# Reshaping a nanobody interface with a bacterial RapZ C-terminal domain protein

The target was a bacterial RapZ C-terminal domain-containing protein: MDSQSAASKENVRILLFSFGFKHGVPVDANLLFDVRFLPNPYWQEDLRPKSGLQEEVSSYVVGSDQGRDFLELLEPLLLLVAAGMVRNKRDLRIGIGCTGGRHRSVAVVEALTHKLSVGSDFQVRASHRDIDKDAS

The starting binder was a 116-residue nanobody: QVQLVESGGGLVRTGGSLRLSCAASGSLGSDHVTKWYRQAPGLQREWIATIHRKNAVSYASSVEGRFTGSRENEETVYLYLNNLEPEDTAVYYCEVNDFTVKRDYWGQGTQVTVSS

Backbone model:
Amino acid sequence: MDSQSAASKENVRILLFSFGFKHGVPVDANLLFDVRFLPNPYWQEDLRPKSGLQEEVSSYVVGSDQGRDFLELLEPLLLLVAAGMVRNKRDLRIGIGCTGGRHRSVAVVEALTHKLSVGSDFQVRASHRDIDKDAS
Amino acid sequence: QVQLVESGGGLVRTGGSLRLSCAASGSLGSDHVTKWYRQAPGLQREWIATIHRKNAVSYASSVEGRFTGSRENEETVYLYLNNLEPEDTAVYYCEVNDFTVKRDYWGQGTQVTVSS
């Protein structure tokens, strides 16, 4: 990889965030993915009080067959789009949504952040918009 | 057996900055994450950041924009605490989730105190 190409990737950030559809659909993302098709830990009594930050929830969601397949397809797609953003010198903002924004979307964002950090030199930053809104 | 040691805590004035470090006593698996938590007296432990491979970081909304995580190497990460407020006073802990060996490690914590 030449030095110009490496420097260009360092100028573009991949900005991931989780959200809950019931708390409003974001208006500032380049890409949005609805992950409500993934296994829903809310209906598992032991997982309901937890969040997607915890391994048990993550394993249930992104460790499922569908979760693994989704991430395997999504990573190269996001890298393709991010490479295009390098030419425009714009950050790539990606929203991942589930119903409440606490379980599935959080788990997907954390796993995807990790996967992108291993598979690329892009600067990656993530946040969880609604993770605490239904905690009580 | 891997032990984690946090360091860099201390007493600072409001608006001040600190750099915390989390260092493992031995080799970690190549596939791991390091998480930062804090716990103020009488409150529950709060997740504040996860540092992935290289410098990919996820942040709690309470600290986003003020705290910055970075990775020095496989065994050492930093958390830069900027624009500190008295509400940031807490013991700061790191946790490593090592996916290679399927083990979790915790540090003993480092005290951060922010005076007005």
């Amino acid at each position: 990889m030449d030095s110009q190409s490496a420097a260009s990737k360092e100028n573009v950030r991949i900005l991931l965030f989780s959200f809950g559809f019931k708390h409003g659909v974001p208006v500032d993302a380049n890409l949005l993915f609805d992950v409500r098709f993934l296994p829903n830990p809310y209906w598992q009594e032991d997982l309901r009080p937890k969040s997607g930050l915890q391994e048990e929830v993550s394993s249930y969601v992104v460790g499922s067959d569908q979760g693994r397949d989704f991430l395997e397809l999504l990573e190269p797609l996001l890298l393709l789009v991010a490479a295009g953003m390098v030419r425009n010198k714009r950050d790539l903002r990606i929203g991942i949504g589930c119903t409440g924004g606490r379980h599935r979307s959080v788990a997907v964002v954390e796993a995807l952040t990790h996967k992108l950090s291993v598979g690329s030199d892009f600067q990656v930053r993530a946040s969880h918009r609604d993770i605490d809104k239904d905690a009580s | 057996q891997v032990q984690l040691v946090e360091s860099g805590g201390g007493l600072v004035r409001t608006g001040g900055s600190l750099r915390l470090s989390c260092a493992a006593s031995g080799s970690l698996g190549s596939d791991h994450v390091t998480k930062w938590y804090r716990q103020a007296p009488g409150l529950q432990r709060e997740w504040i950041a996860t540092i992935h491979r290289k410098n990919a970081v996820s942040y709690a909304s309470s600290v986003e924009g003020r705290f910055t995580g970075s990775r020095e190497n496989e065994e050492t990460v930093y958390l830069y605490l900027n624009n500190l407020e008295p509400e940031d006073t807490a013991v700061y802990y790191c946790e490593v989730n090592d996916f290679t060996v399927k083990r979790d490690y915790w540090g003993q914590g480092t005290q951060v105190t922010v005076s007005s």

All structures and binding effects here were computed, and none was confirmed by experiment. Residues are numbered sequentially along each chain, not by an antibody scheme.

## The site

The target offered a helical face (E110, T113, H114, S117, V118), a loop (S120, D121) and a strand running from V124 to H128, with L53 and E55 nearby. The nanobody's CDR2 lay across the helix and paired with the strand. Its CDR1 reached target H114 and L53, while framework W47 rested against target L53 and H128.

Each trial began from the current lead, initially the starting nanobody, and was compared with it. Substitutions always refer to the binder.

## CDR2 between helix and strand

Trial 1 combined V33->T, H52->S, R53->S and S58->A, and was predicted to bind far more weakly, with no reliable pose. Binder H52 had hydrogen-bonded to target E110 and H114 and lain against T113 and H114, a span that serine probably cannot cover. Alanine lacks the hydroxyl that binder S58 offered to E110. The contacts of V33 with target H114 and R53 with target V118 were also at stake, so no single cause can be assigned.

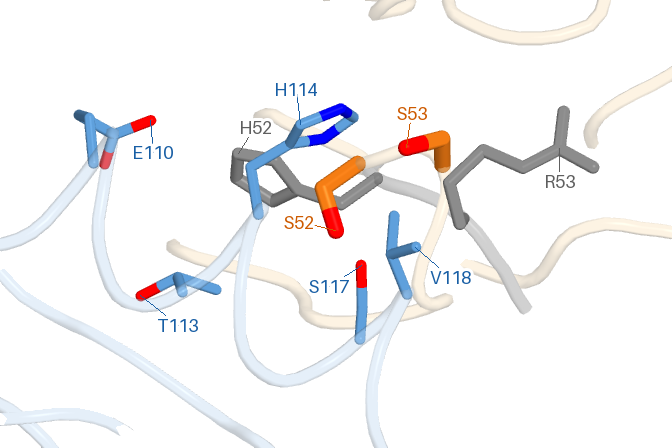
H52->S and R53->S overlaid on the lead's pose near target E110, H114 and V118, with old side chains gray, new ones orange and target residues blue. Here and below, any dashes link polar atoms that lie close in one sampled model; a bond that most other predictions lack is treated as absent in the text.

In trial 2, N55->I, V57->D, S58->H and Y59->E gave a variant predicted to bind much more weakly, and its placement was uncertain. Binder V57 had formed backbone hydrogen bonds with target V124 and A126, and Y59 with A126. Such bonds do not involve side chains directly, but aspartate favors strands poorly and may have loosened the pairing. Histidine may also have crowded the space beside target E110.

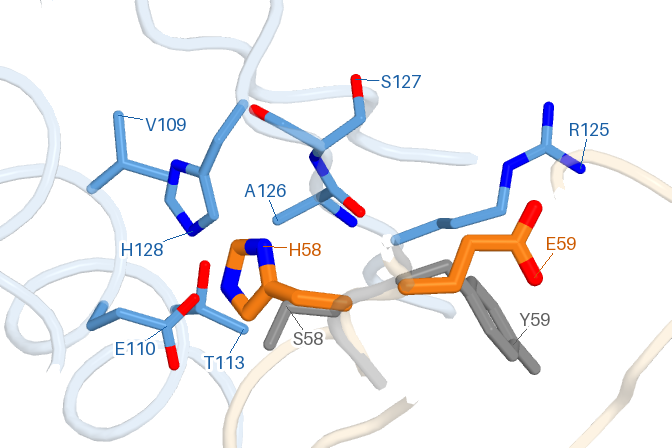
S58->H and Y59->E overlaid on the lead's pose near target E110, R125 and A126.

## The loops around target H114

Trial 3 introduced S30->D in CDR1 with F99->L, T100->I and V101->T in CDR3. It was predicted to bind far more weakly and yielded no dependable complex. Binder F99 had only grazed target H114, and the other residues had no lasting contact, so the contacts do not explain the loss.

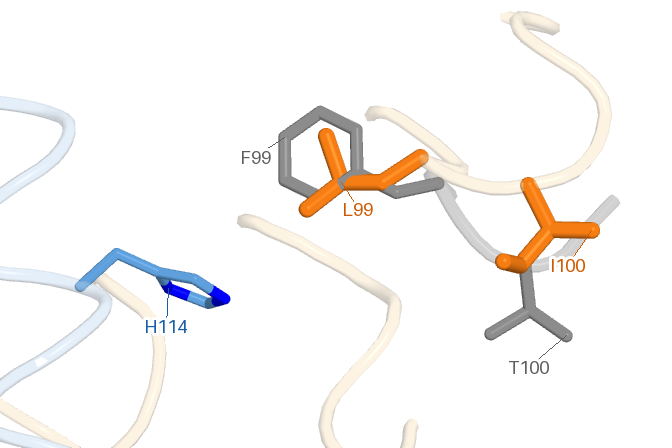
F99->L and T100->I overlaid on the lead's pose beside target H114.

With H52->N and A56->L, trial 4 was predicted to bind much more weakly and could not be placed with confidence. Asparagine can form hydrogen bonds, but it lacks the ring that binder H52 laid against target T113 and H114. Binder A56 had nestled against target S117 and V124, where leucine may have been too bulky.

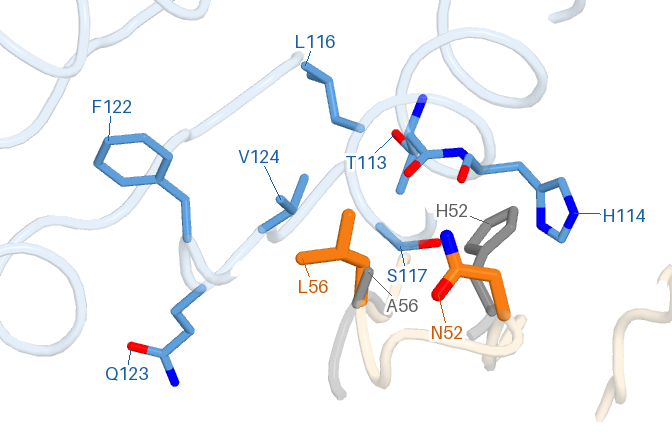
H52->N and A56->L overlaid on the lead's pose near target H114, S117 and V124.

Trial 5 paired N55->L with V57->F and was predicted to bind far more weakly, without a settled pose. Binder N55 had merely brushed target V124, whereas V57 belonged to the strand pairing. A large ring might have disturbed that pairing, although the loss of asparagine could also have distorted the CDR2 turn.

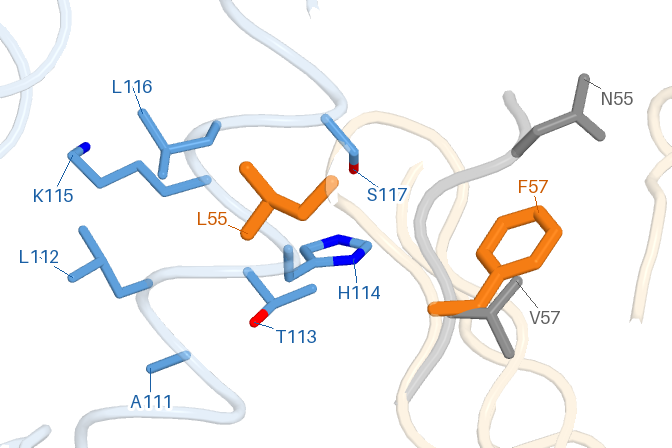
N55->L and V57->F overlaid on the lead's pose near target T113, H114 and S117.

After H52->P, R53->Y, S58->G and F99->N, the trial 6 variant was predicted to bind much more weakly, in a different pose. Binder P52 now lay against target G24, G58 skimmed F21 and V25, and Y53 and N99 had no consistent partner. Neither proline nor glycine has a side chain that can hydrogen-bond to target E110, which may explain why CDR2 left the helix.

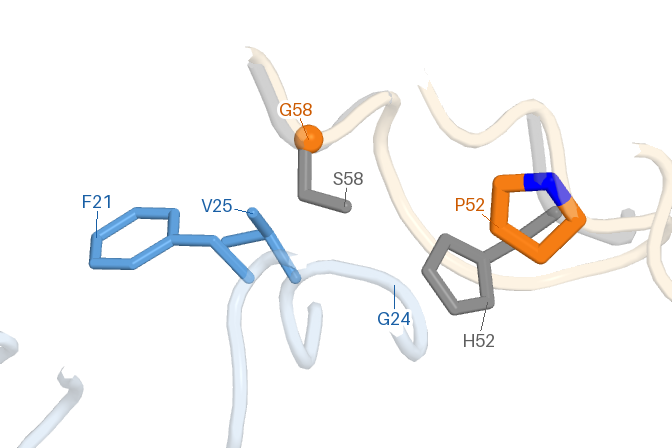
H52->P and S58->G, with the earlier binder laid onto the variant's pose near target F21, G24 and V25.

Trial 7 carried D31->N, V57->G, Y59->P and F99->V; it was predicted to bind far more weakly, and no trustworthy pose emerged. Binder D31 had hydrogen-bonded to target H114, and asparagine removed its charge. The strand substitutions offer another likely cause, since glycine makes a backbone floppy and proline lacks the amide hydrogen used in pairing.

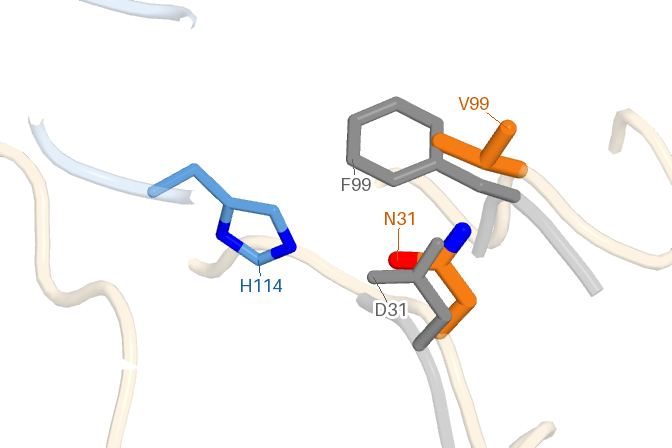
D31->N and F99->V overlaid on the lead's pose beside target H114.

The substitutions in trial 8 were V33->P, T50->R, H52->M and Y59->F. This variant was predicted to bind much more weakly and had no clear pose. Methionine could not reproduce the hydrogen bonds of binder H52, and proline may have bent CDR1 where V33 met target H114. Arginine might have complemented target E110, which T50 had lightly touched, but no such benefit was evident.

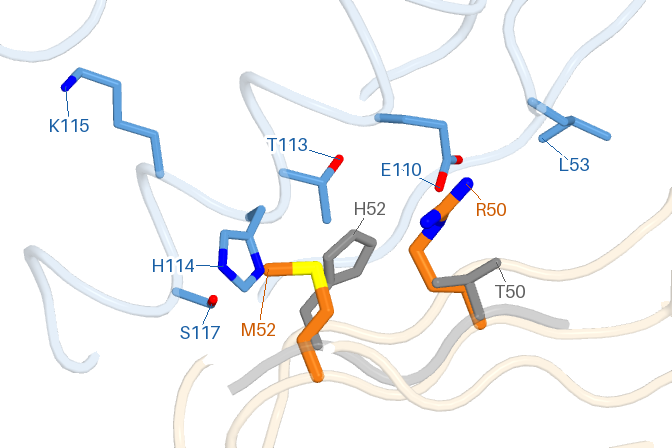
H52->M and T50->R overlaid on the lead's pose near target E110, T113 and H114.

Trial 9 brought together H32->Y, R53->K, N97->T and V101->T, and was predicted to bind more tightly. Binder K53 kept the backbone hydrogen bond to target S117 and the contact with V118, and also packed against S117. The unchanged F99 settled onto target H114. Binder Y32 only brushed H114, as histidine had, and T97 and T101 stayed clear of the target. Closer packing on the helix may explain the gain, but no substitution was isolated. All four were carried forward in the current lead.

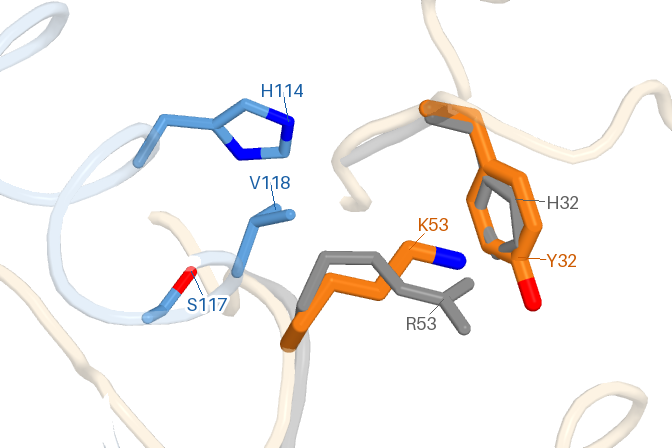
R53->K and H32->Y near target H114, S117 and V118.

## CDR2 from target E110 to the strand edge

Trial 10, with T50->M and H52->R, was predicted to bind far more weakly, leaving the pose unresolved. Both side chains grew longer beside target E110. Although arginine can pair with glutamate, it probably could not match the compact fit of binder H52 among target E110, T113 and H114.

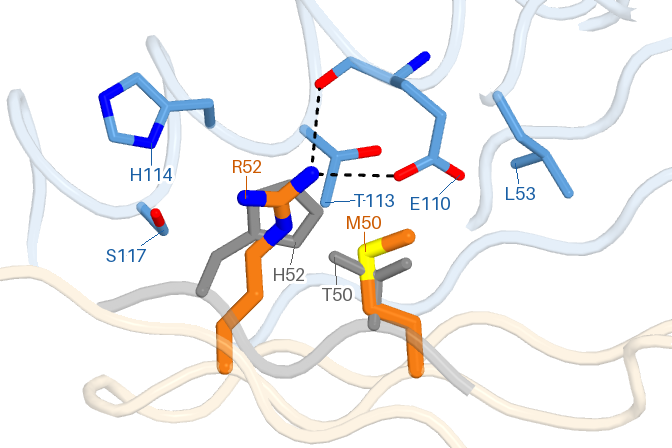
H52->R and T50->M overlaid on the lead's pose near target E110, T113 and H114.

T50->Y, A56->G, S58->K and T97->Y made up trial 11, which was predicted to bind much more weakly and docked differently. Binder Y50 moved to target V118, K58 grazed G119, and G56 lost steady contact. Binder Y97 packed against target R125 and hydrogen-bonded to the A126 backbone. Bulk at positions 50 and 58 may have displaced CDR2 from E110, and the new contacts did not compensate.

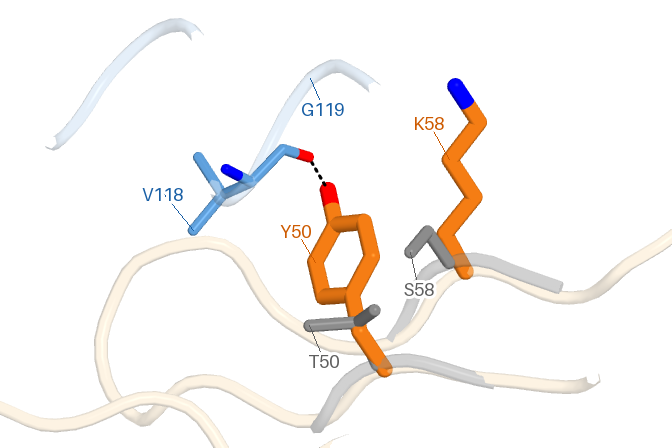
S58->K and T50->Y, with the earlier binder laid onto the variant's pose near target V118 and G119.

Trial 12 tested K54->R, V57->N, Y59->L and F99->L. The variant was predicted to bind far more weakly, with no credible placement. Binder K54 had formed a salt bridge with target D121 and a hydrogen bond to the S120 backbone; arginine kept the charge but changed its geometry. Asparagine at 57 may have weakened the strand, while the rings that met target R125 and H114 were also removed.

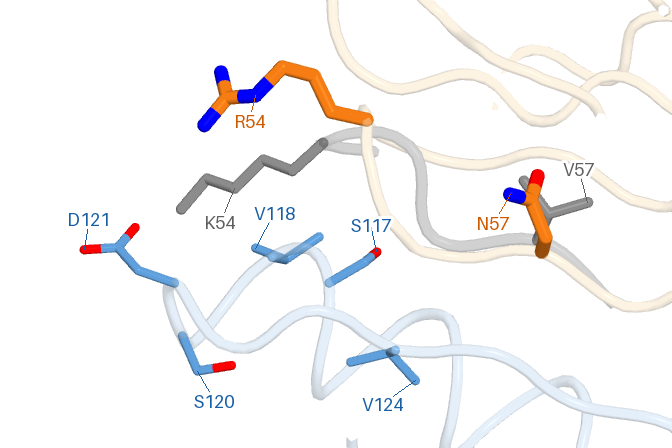
K54->R and V57->N overlaid on the lead's pose near target S120, D121 and V124.

For trial 13, Y32->V, K54->R, V57->P and F99->H produced a design predicted to bind much more weakly, again lacking a reliable pose. Proline was a plausible cause, because binder position 57 paired through its backbone with target V124 and A126. As in trial 12, K54->R accompanied a change at 57, so its own effect remained unknown.

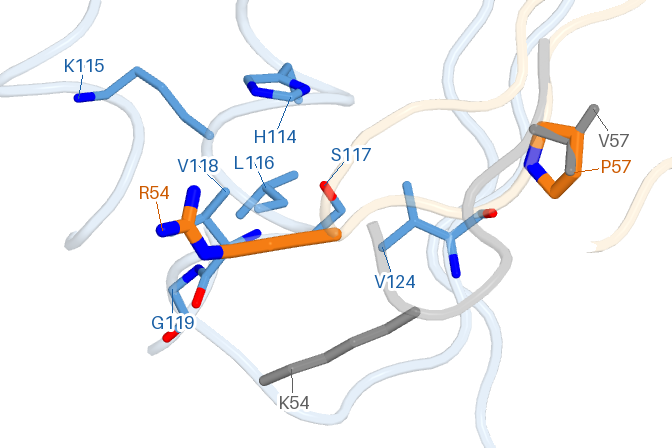
K54->R and V57->P overlaid on the lead's pose near target S117, V118 and V124.

Trial 14 combined A56->G, V57->I, Y59->V and D104->E, and was predicted to bind about as tightly as the current lead. Binder I57 and V59 preserved the backbone pairing, consistent with the preference of beta-branched residues for strands. I57 took over the packing on target R125, and binder N55 gained a backbone hydrogen bond to that residue. However, G56 made only light contact, binder K53 and K54 lost their hydrogen bonds to target S117 and S120, and E104 stayed out of contact. Gains and losses apparently balanced, and the substitutions were not kept.

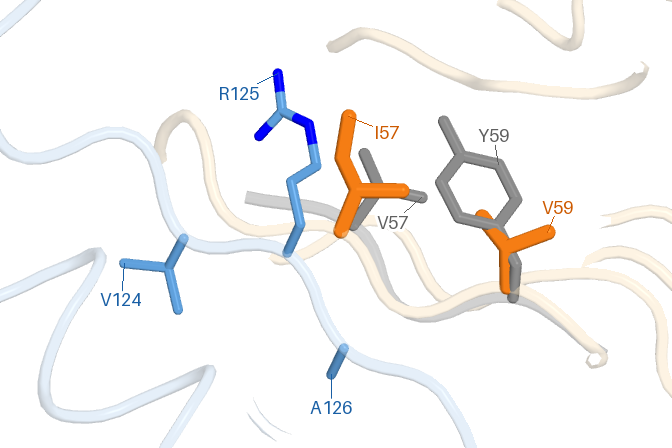
V57->I and Y59->V beside target V124, R125 and A126.

In trial 15, V57->L and S58->I were predicted to make the nanobody bind far more weakly, and its pose was uncertain. Isoleucine removed the hydroxyl that bonded to target E110 and added bulk beside A126. Leucine also lacks the beta branch shared by valine and isoleucine at 57, so either substitution could have contributed.

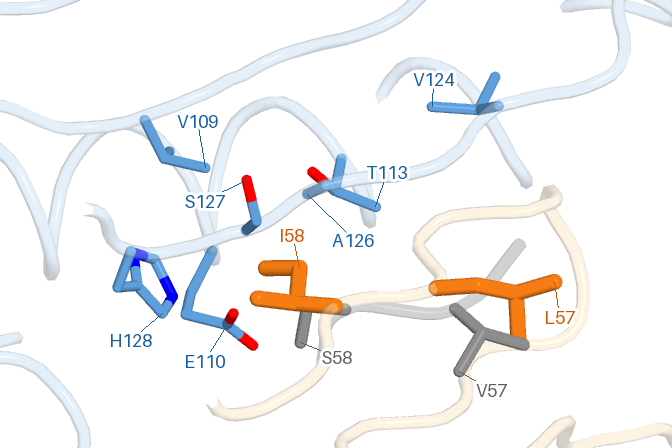
S58->I and V57->L overlaid on the lead's pose near target E110, V124 and A126.

## The rim near target L53 and E55

Trial 16 joined Y32->I with F99->K and was predicted to bind more tightly. Binder I32 grazed target H114, just as tyrosine had. K99 exchanged phenylalanine's packing on H114 for light contact with H114 and target E55, while binder A56 lost its packing on target S117. A positive charge near E55 may have helped, but these contacts do not clearly explain the gain. Both substitutions entered the current lead.

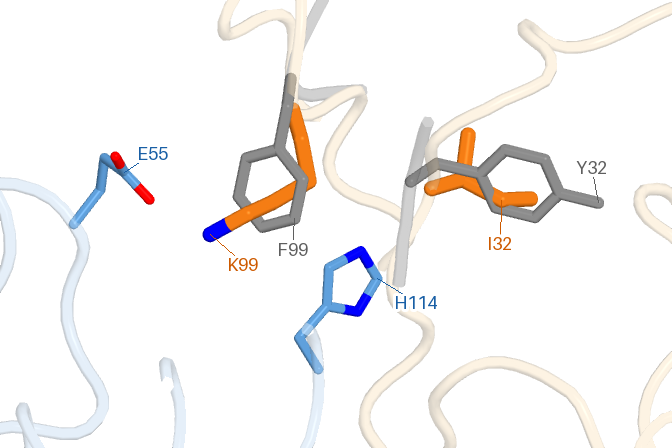
F99->K and Y32->I near target E55 and H114.

With K35->I and K53->L, trial 17 was predicted to bind much more weakly and adopted another pose. Binder K35 had hydrogen-bonded to the backbone of target L53, which an isoleucine side chain cannot do; I35 instead lay against target V118. The binder's new L53 had no stable contact, whereas K53 had engaged target S117 and V118. Losing either lysine could have released the original arrangement.

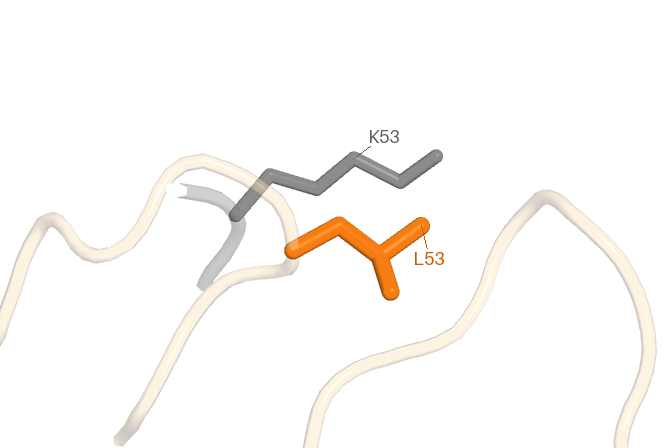
K53->L, with the earlier binder laid onto the variant's pose and no target residue close enough to draw.

## The assembled interface

The best design overall came from trial 16: QVQLVESGGGLVRTGGSLRLSCAASGSLGSDIVTKWYRQAPGLQREWIATIHKKNAVSYASSVEGRFTGSRENEETVYLYLNNLEPEDTAVYYCEVTDKTTKRDYWGQGTQVTVSS

It differed from the start by H32->I, R53->K, N97->T, F99->K and V101->T, and was predicted to bind more tightly, with a confidently modelled interface. The central CDR2 hydrogen bonds persisted. In addition, binder T50 packed against target E110, and binder K102 formed a salt bridge with target E55.

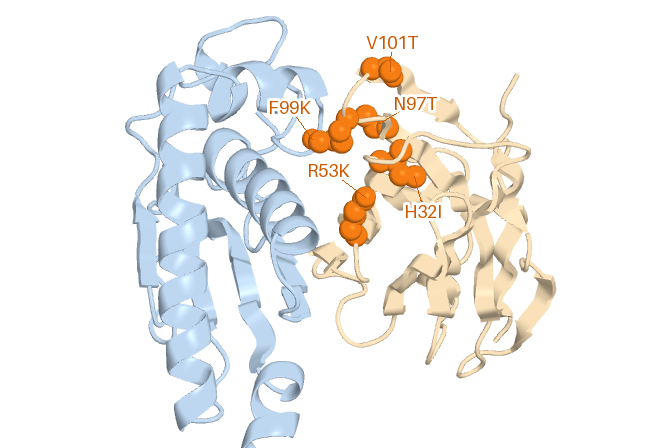
The whole final complex, with the target pale blue, the binder pale orange and side chains that differ from the start as orange spheres.

The predictions favor a binder whose CDR2 grips the helix while pairing with the strand. That means histidine at 52 for target E110 and H114, a small hydroxyl-bearing residue at 58, and compact side chains at 50 and 56. Every variant that altered 50, 52 or 58 was predicted to bind far more weakly, though none did so alone. At the strand, the predictions favor valine or isoleucine at 57 and allow tyrosine or valine at 59.

Around this core, they favor keeping binder D31 and V33 against target H114, K35 and W47 against target L53, and K54 beside target D121. Lysine appears suitable at 53, against target S117 and V118, and positive charge in CDR3 may suit target E55. The changes to avoid, on these predictions, are proline or glycine within the paired segment, bulk beside target E110, and hydrophobic replacements for its polar partners.